The target was 8-oxo-dGTP diphosphatase from Parasutterella.

Target sequence: MTKLTEVSVAVVFDGKGRFLMTSRPEGKVYAGYWEFPGGKIEPGETAEDAIRREMREELGAEIFDCKEVKTSVFTYPHATVHLHFIQCRLKSGAIKALEGQEFKFVTMEDLPEPILPATVPELEVVTACRL

Starting antibody Fv, numbered sequentially along each chain: VH: QVQLTESGPGLVAPSQSLSITCTVSGFSLSDAIMHWVRQPPGKGLEWLVVIFKNDSTYYNSALKSRLSISKDNSKSQVFLKMNSLQTDDTAMYYCARPRSMIYWGQGTTLTVSS VL: DIELTQSPATLSVTPGDSVSLSCRASQSIGKTLHWYQQKSHESPRLLIKYAWLRLSGIPSRFSGSGSGTDFTLSINSVETEDFGMYFCQQTYSQKSTFGGGTKLEIK

Backbone model:
Amino acid sequence: MTKLTEVSVAVVFDGKGRFLMTSRPEGKVYAGYWEFPGGKIEPGETAEDAIRREMREELGAEIFDCKEVKTSVFTYPHATVHLHFIQCRLKSGAIKALEGQEFKFVTMEDLPEPILPATVPELEVVTACRL
Amino acid sequence: QVQLTESGPGLVAPSQSLSITCTVSGFSLSDAIMHWVRQPPGKGLEWLVVIFKNDSTYYNSALKSRLSISKDNSKSQVFLKMNSLQTDDTAMYYCARPRSMIYWGQGTTLTVSS
Amino acid sequence: DIELTQSPATLSVTPGDSVSLSCRASQSIGKTLHWYQQKSHESPRLLIKYAWLRLSGIPSRFSGSGSGTDFTLSINSVETEDFGMYFCQQTYSQKSTFGGGTKLEIK
């Protein structure tokens, strides 16, 4: 039986025309691969709440001016995922890699390598965002 | 400015080993993922190996027993070694950095002949 | 390993024609497919990344599409400088592979 999972994915802009990507830490599947910040939306959270929580927990960072730009439903062999794509702005302040990941501010012309295969289809959302 | 330059022995006898060096400039090798690709004369591209920033390596399954890759970040060099060369290993050998702009070296020719 | 099958092997056209080149993967690779052009005695040049993302400096007559197992490189109004070899590459797996190539030649 396929379960619907609510997931939030953030395109977090630095105010200089760049957006945030993070690498998966050592010890995880696909260690060293780059992805957008995101995760499951927990009970009682909005999509924005989930991204704000993930940014704090993983990167010690705050975001603002968040706006949902798209939703999608993807069906995988053993899961159905309802994706909420949220554009956000990063507040000033230090970013800390609290879980052993790396982070970079990138553009579509200067993407990091390698990008997580599941993240590759999500790249198109950047073109829908307002910088 | 990003540059990749391959250098190698050119001509090698069968059963010998290959050692090719890719020298890079314009970026830090410690921040990069590097690939080796070869192309036999008149044929297509064959991916050989990748080395990640953290030194994890992945090899073409058909060639894994004969290949090794390593790097020296301080010298900005990536090394390809291949053992037990045969005539069908004759090819142009390229190093490449896949990023926003894929950077390829100009290649170095290896001929395996008696 | 993931196999990429390119078709046709050779495509003979007159400048001004529009063409489509096919790449088929042996399993789903999402959009993790890249297109290269190679002219005689040159290193390959990346045209399209991630199935659709045309790189800076690549003419707008080149476009890419597809997802899953079937991918297409389209060239609108082929110019004489476009003749050469075209390769697809997947990086979905940590073990990358290339397709066998399509030769685009003048009719």
């Amino acid at each position: 039986m396929t379960k619907l999972t609510e997931v939030s994915v953030a395109v977090v802009f630095d105010g200089k025309g760049r957006f945030l990507m993070t690498s998966r830490p050592e010890g995880k599947v696909y260690a060293g691969y780059w992805e957008f910040p995101g995760g499951k939306i927990e009970p009682g959270e909005t999509a924005e709440d989930a991204i704000r929580r993930e940014m704090r927990e993983e990167l010690g960072a705050e975001i603002f001016d968040c706006k949902e730009v798209k939703t999608s439903v993807f069906t995988y062999p053993h899961a159905t995922v309802h994706l909420h794509f949220i554009q956000c702005r990063l507040k000033s302040g230090a970013i800390k890699a609290l879980e052993g990941q790396e982070f970079k501010f990138v553009t579509m012309e200067d993407l990091p390598e390698p990008i997580l295969p599941a993240t590759v289809p999500e790249l198109e959302v950047v073109t829908a965002c307002r910088l | 400015q990003v540059q990749l330059t391959e250098s190698g022995p050119g001509l090698v006898a069968p059963s010998q080993s290959l050692s090719i060096t890719c020298t890079v400039s314009g970026f830090s090798l410690s921040d990069a993922i590097m690939h080796w690709v070869r192309q036999p004369p008149g044929k297509g591209l064959e991916w050989l190996v990748v080395i990640f920033k953290n030194d994890s390596t992945y090899y073409n399954s058909a060639l894994k027993s004969r290949l090794s890759i390593s790097k020296d970040n301080s010298k900005s060099q990536v090394f390809l070694k291949m053992n037990s060369l045969q005539t069908d290993d004759t090819a142009m050998y390229y190093c490449a950095r896949p990023r926003s702009m894929i950077y390829w070296g100009q290649g170095t020719t290896l001929t395996v002949s008696s | 390993d993931i196999e990429l099958t390119q078709s046709p092997a050779t495509l003979s056209v007159t400048p001004g024609d529009s063409v489509s080149l096919s790449c088929r993967a042996s399993q789903s690779i999402g959009k993790t497919l890249h297109w290269y052009q190679q002219k005689s005695h040159e290193s390959p040049r990346l045209l399209i990344k991630y199935a659709w993302l045309r790189l800076s400096g690549i003419p707008s007559r080149f476009s890419g599409s597809g997802s899953g197992t079937d991918f297409t490189l389209s060239i609108n109004s082929v110019e004489t400088e476009d003749f050469g070899m075209y390769f697809c590459q997947q990086t979905y797996s940590q073990k990358s592979t290339f397709g066998g190539g399509t030769k685009l030649e003048i009719k």

Every structure and outcome here came from a computational prediction of the interface, not from a measurement.

The first variant carried light-chain Leu53Phe, replacing a CDR-L2 leucine that rested against target Met108. Predicted affinity was about unchanged, so the starting design remained the reference for comparison. The ring kept Met108 and reached target Glu109, but heavy-chain Arg99 and Ser100 lost contacts with target Asp110 and Glu109, respectively. Gains and losses may have cancelled.

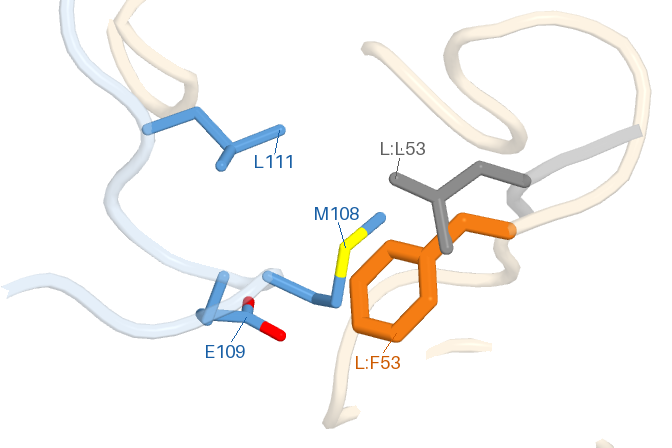
Light-chain Leu53Phe, with the old side chain gray, the new one orange, and target Met108, Glu109 and Leu111 blue. Here and below, any dashes link polar atoms that lie close in one sampled model; some don't hold up in repeat predictions, and the text doesn't count them.

Light-chain Gln94Arg replaced a CDR-L3 glutamine that only grazed target Tyr33. It was computed to be favorable and became the reference. Arginine hydrogen-bonded to Tyr33, probably because its longer side chain brought a donor within reach.

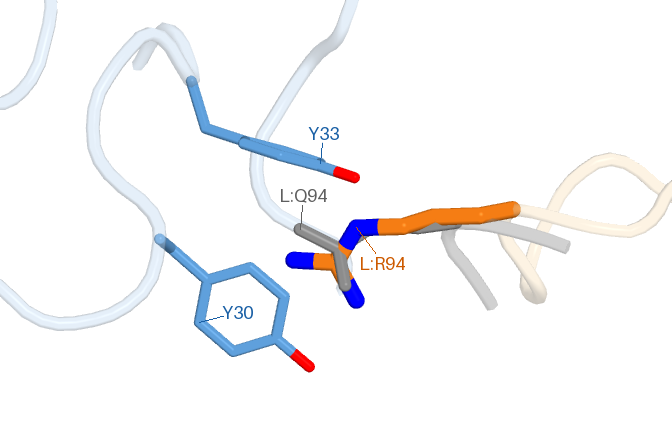
Light-chain Gln94Arg beside target Tyr30 and Tyr33.

Heavy-chain Arg99Tyr replaced a CDR-H3 arginine that formed a salt bridge with target Asp110 but lay near the positive charge of target Lys104. Predicted affinity rose, and the replacement was carried forward. Tyrosine lay against target Glu113 and Pro114, its backbone hydrogen-bonding to Glu113. New packing and relief from repulsion likely outweighed the lost salt bridge.

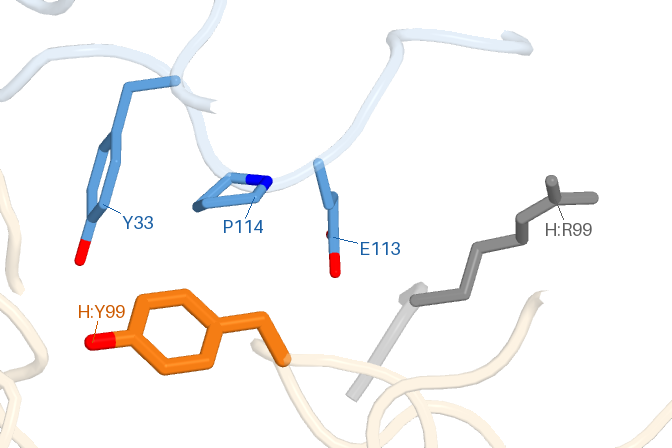
Heavy-chain Arg99Tyr near target Tyr33, Glu113 and Pro114, with the old binder overlaid on the new pose.

Light-chain Trp52Arg changed a CDR-L2 tryptophan that covered target Met108, Leu123 and Glu124. The result was a large predicted loss, and tryptophan stayed. The variant could not be placed reliably on the target. A flexible, charged side chain was presumably a poor substitute for a broad ring over methionine and leucine, even with a glutamate nearby.

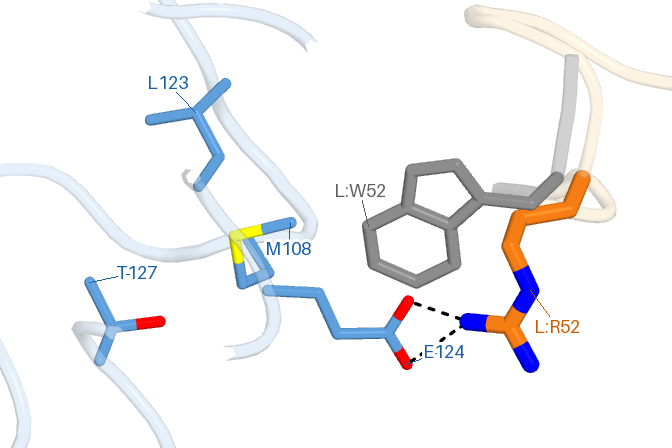
Light-chain Trp52Arg with target Met108, Leu123, Glu124 and Thr127.

Heavy-chain Pro98Gly + Tyr99Asn altered two CDR-H3 neighbors. The proline had brushed target Glu113, while the tyrosine lay against Glu113 and Pro114. The pair gave a predicted gain and became the reference. Glycine still only brushed Glu113, and asparagine kept the backbone hydrogen bond without the ring's packing. Heavy-chain Ile33 picked up contact with target Glu113 and light-chain Arg94 regained its bond to target Tyr33, while light-chain Lys49 lost a salt bridge to Glu113. A more flexible loop may have settled better, but neither replacement could be credited alone.

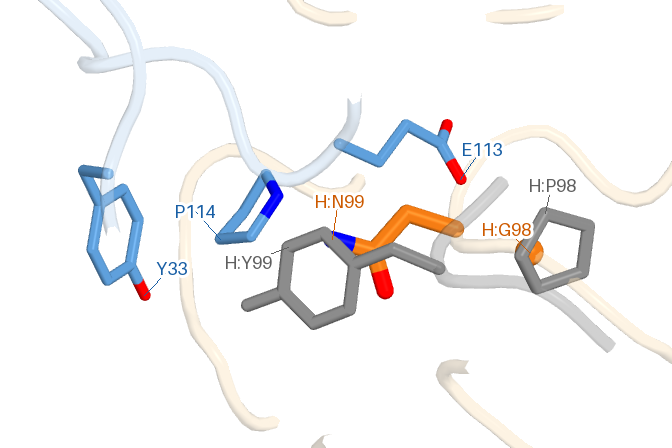
Heavy-chain Pro98Gly + Tyr99Asn near target Tyr33, Glu113 and Pro114.

Light-chain Trp52His replaced the tryptophan now spanning target Met108, Leu123, Glu124 and Thr127. Predicted affinity fell sharply, and the reference stood. Histidine hydrogen-bonded to Glu124 but lost the packing, and light-chain Lys31, Tyr50 and Arg94 each lost a contact. As with arginine, a polar partner for Glu124 apparently could not make up for a large nonpolar face.

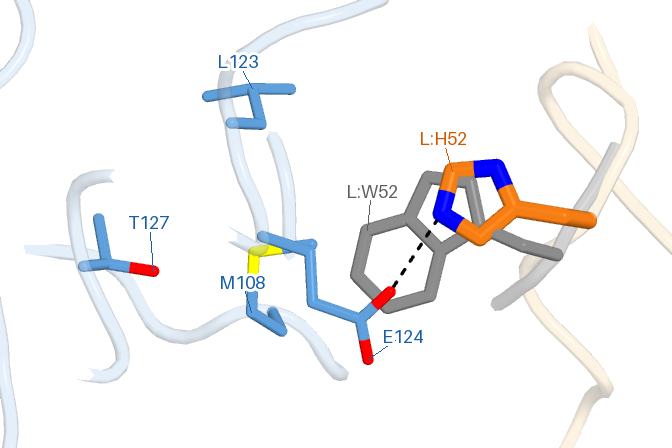
Light-chain Trp52His with target Met108, Leu123, Glu124 and Thr127.

Light-chain Tyr50Ser changed a CDR-L2 tyrosine seated against target Leu111, Ile115, Val120 and Leu123. It was computed to be strongly unfavorable and was dropped. No dependable binding arrangement emerged. Serine was probably too small and polar to cover this hydrophobic patch.

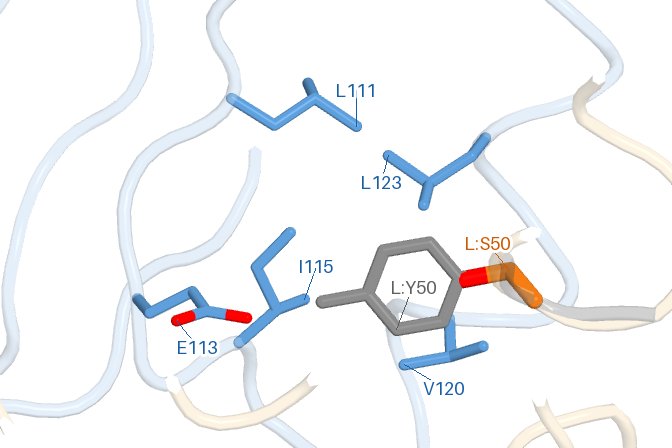
Light-chain Tyr50Ser overlaid on the earlier pose, near target Leu111, Ile115, Val120 and Leu123.

Light-chain Tyr50Glu put a longer side chain than serine in place of the same tyrosine on that patch. It brought a large predicted loss and was set aside. The complex was too uncertain to assign contacts, but burying a carboxylate among aliphatic residues, near target Glu113, would likely be costly.

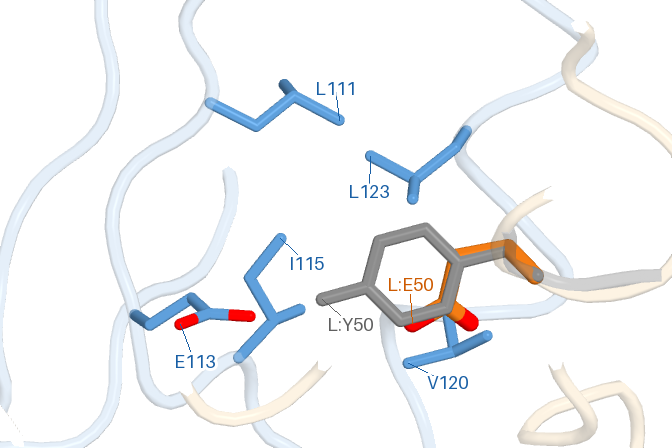
Light-chain Tyr50Glu overlaid on the earlier pose, near target Leu111, Glu113, Ile115 and Val120.

Light-chain Tyr50Met offered a nonpolar side chain to the tyrosine's four aliphatic partners. Predicted affinity fell steeply, so tyrosine was retained. Placement was again uncertain. Together, the three replacements suggested that hydrophobicity alone was insufficient and that the ring's size and rigid shape mattered.

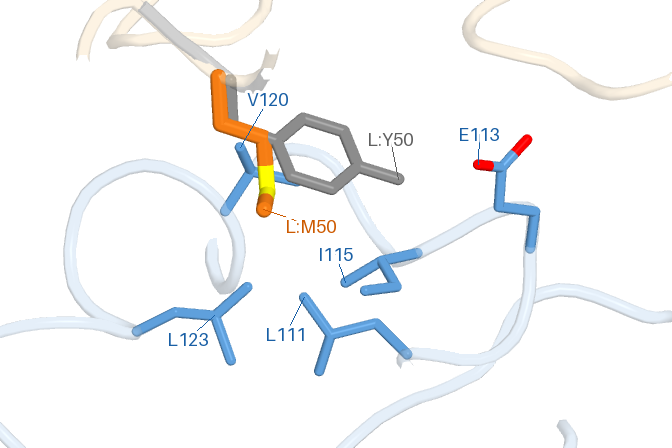
Light-chain Tyr50Met with target Leu111, Ile115, Val120 and Leu123.

Heavy-chain Phe52Ile replaced a CDR-H2 phenylalanine lying against target Pro114. It was computed to be unfavorable and was not kept. Isoleucine made no consistent contact, heavy-chain Ile33 lost target Pro114, and light-chain Arg94 lost target Tyr30. Aromatic faces pair well with proline rings, which the shorter, branched side chain probably could not mimic.

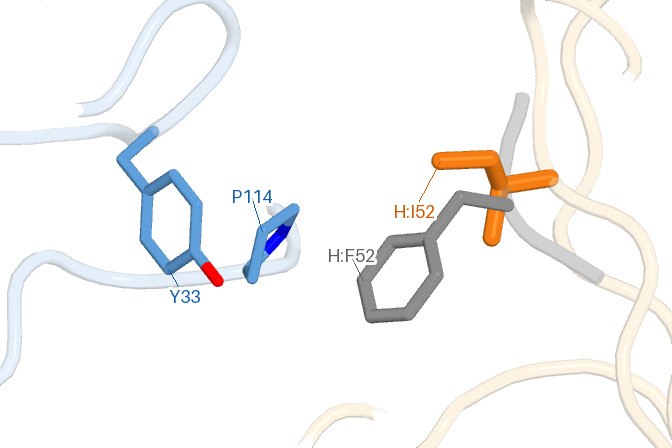
Heavy-chain Phe52Ile beside target Tyr33 and Pro114.

Light-chain Leu53Asn exchanged the leucine on target Met108 for an amide of similar size. The predicted loss was large, and leucine stayed. The variant had no well-defined position on the target. Since phenylalanine had been tolerated earlier, polarity beside the methionine was the likely problem.

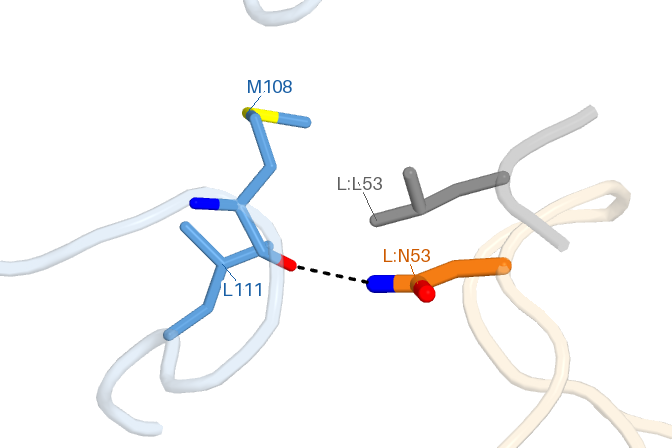
Light-chain Leu53Asn beside target Met108 and Leu111.

Heavy-chain Ile33Val shortened a CDR-H1 side chain that contacted target Glu113 and Pro114. Predicted affinity fell, leaving the reference in place. Valine only skimmed Pro114, and light-chain Arg94 lost its hydrogen bond to target Tyr33. Isoleucine's extra carbon seemed to supply needed reach.

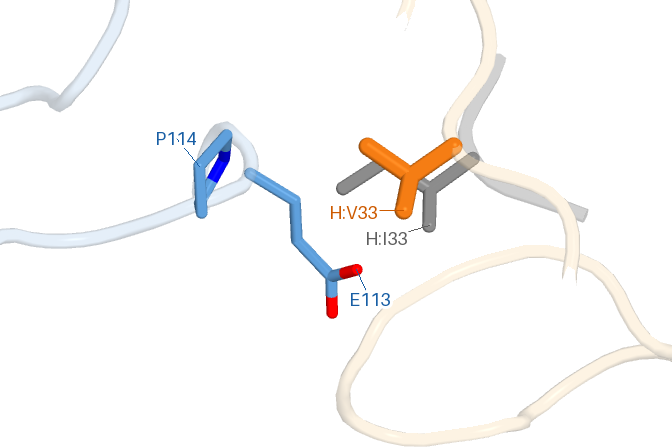
Heavy-chain Ile33Val beside target Glu113 and Pro114.

Light-chain Lys31Met replaced a CDR-L1 lysine that leaned on target Pro121 and formed a salt bridge with target Glu124. It was computed to be roughly neutral and was not adopted. Methionine kept only the Pro121 contact, suggesting that the salt bridge added little net benefit.

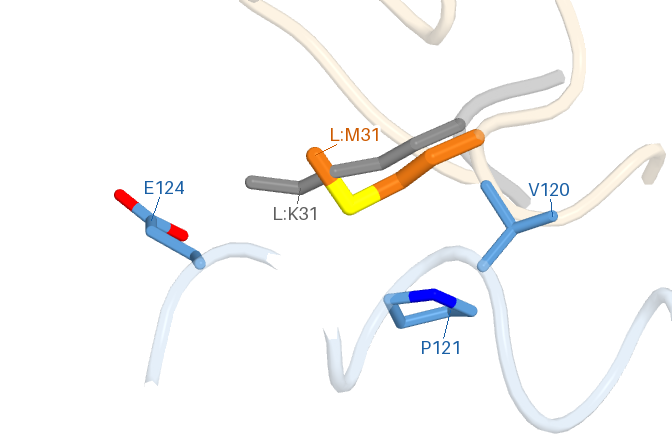
Light-chain Lys31Met with target Val120, Pro121 and Glu124.

Light-chain Lys49Asn changed a framework residue that had no persistent target contact in the reference. The outcome was a predicted loss, and lysine was kept. Asparagine made no lasting contact either. Heavy-chain Asn99 gained contact with target Pro114, but heavy-chain Ser100 lost its hydrogen bonds to target Glu113, as did light-chain Arg94 its bond to target Tyr33. The effect looked indirect, with the lysine perhaps helping to position CDR-H3 or offset the glutamate's charge.

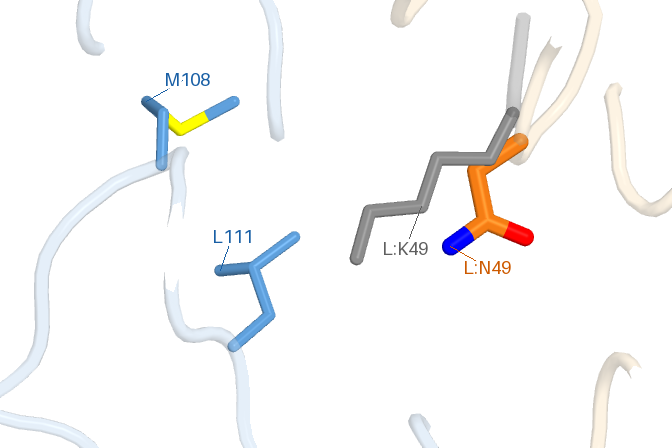
Light-chain Lys49Asn with target Met108 and Leu111.

Light-chain Leu53Gln tried a longer amide in place of the leucine touching target Met108. It was computed to be very unfavorable and was discarded. No trustworthy contacts could be read. The agreement with asparagine supported a need for nonpolar character here.

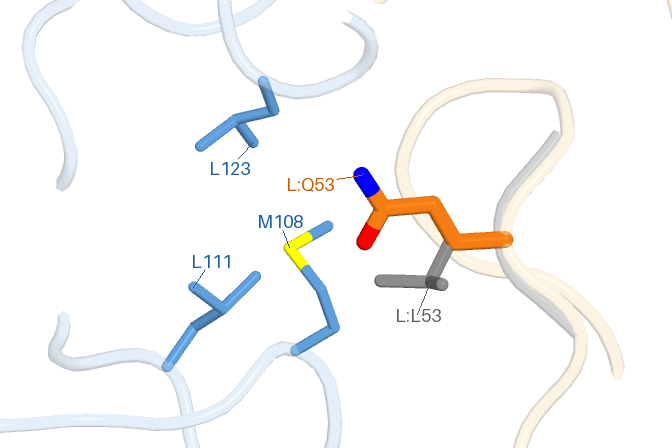
Light-chain Leu53Gln overlaid on the earlier pose, near target Met108, Leu111 and Leu123.

Heavy-chain Ile33Ser + Gly98Tyr replaced the isoleucine against target Glu113 and Pro114 and the glycine that grazed Glu113. Predicted affinity fell, and neither was carried forward. Tyrosine lay against Glu113, but serine held no regular contact, and light-chain Arg94 lost its bond to target Tyr33. The valine result made shortening heavy-chain Ile33 a plausible cause, though the two effects were not separated.

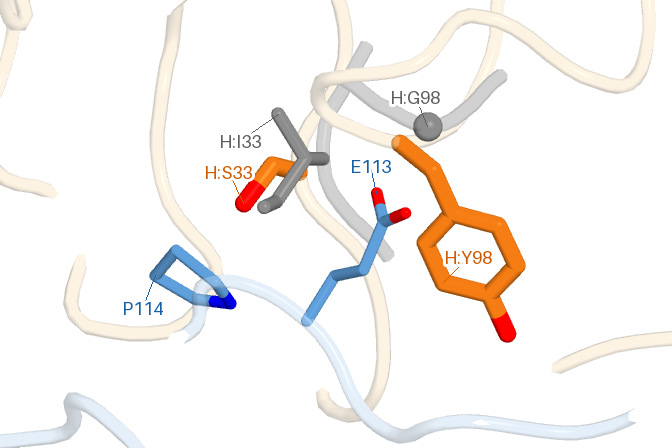
Heavy-chain Ile33Ser + Gly98Tyr beside target Glu113 and Pro114.

Heavy-chain Ile33Met put an unbranched side chain where isoleucine met target Glu113 and Pro114. Predicted affinity held about level, and the reference was unchanged. Methionine preserved both contacts, and heavy-chain Phe52 gained one with target Tyr33. Nonpolar reach apparently mattered more than branching.

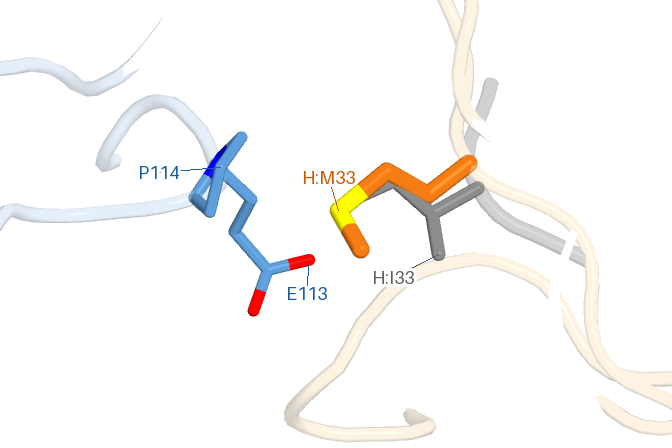
Heavy-chain Ile33Met beside target Glu113 and Pro114.

The best design combined light-chain Gln94Arg with heavy-chain Pro98Gly + Arg99Asn. It showed a large predicted gain over the start, with a confidently modelled interface.

Final sequence: VH: QVQLTESGPGLVAPSQSLSITCTVSGFSLSDAIMHWVRQPPGKGLEWLVVIFKNDSTYYNSALKSRLSISKDNSKSQVFLKMNSLQTDDTAMYYCARGNSMIYWGQGTTLTVSS VL: DIELTQSPATLSVTPGDSVSLSCRASQSIGKTLHWYQQKSHESPRLLIKYAWLRLSGIPSRFSGSGSGTDFTLSINSVETEDFGMYFCQQTYSRKSTFGGGTKLEIK

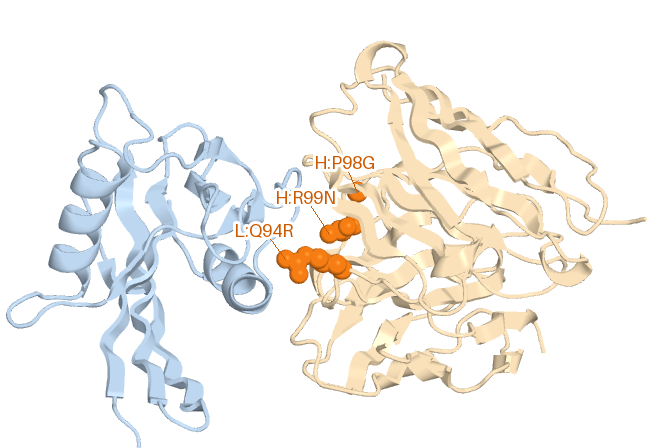
The final complex, with the target pale blue, the binder pale orange and side chains differing from the start as orange spheres.

Overall, the predictions favored aromatic and nonpolar cover for the target's hydrophobic patch: light-chain Tyr50 on target Leu111, Ile115, Val120 and Leu123, light-chain Trp52 across target Met108, Leu123, Glu124 and Thr127, and leucine or phenylalanine at light-chain 53 against Met108. Around target Pro114, they favored the ring of heavy-chain Phe52 and isoleucine or methionine at heavy-chain 33.

The preferred polar contacts ran from light-chain Arg94 to target Tyr33, and from heavy-chain Asn99 and Ser100, preceded by Gly98, to target Glu113. Light-chain 31 accepted lysine or methionine against target Pro121, whereas light-chain 49 did better as lysine than as asparagine. The predictions argued against giving up light-chain Tyr50 or Trp52, placing an amide at light-chain 53, shortening heavy-chain Ile33 or Phe52, and leaving arginine at heavy-chain 99 near target Lys104.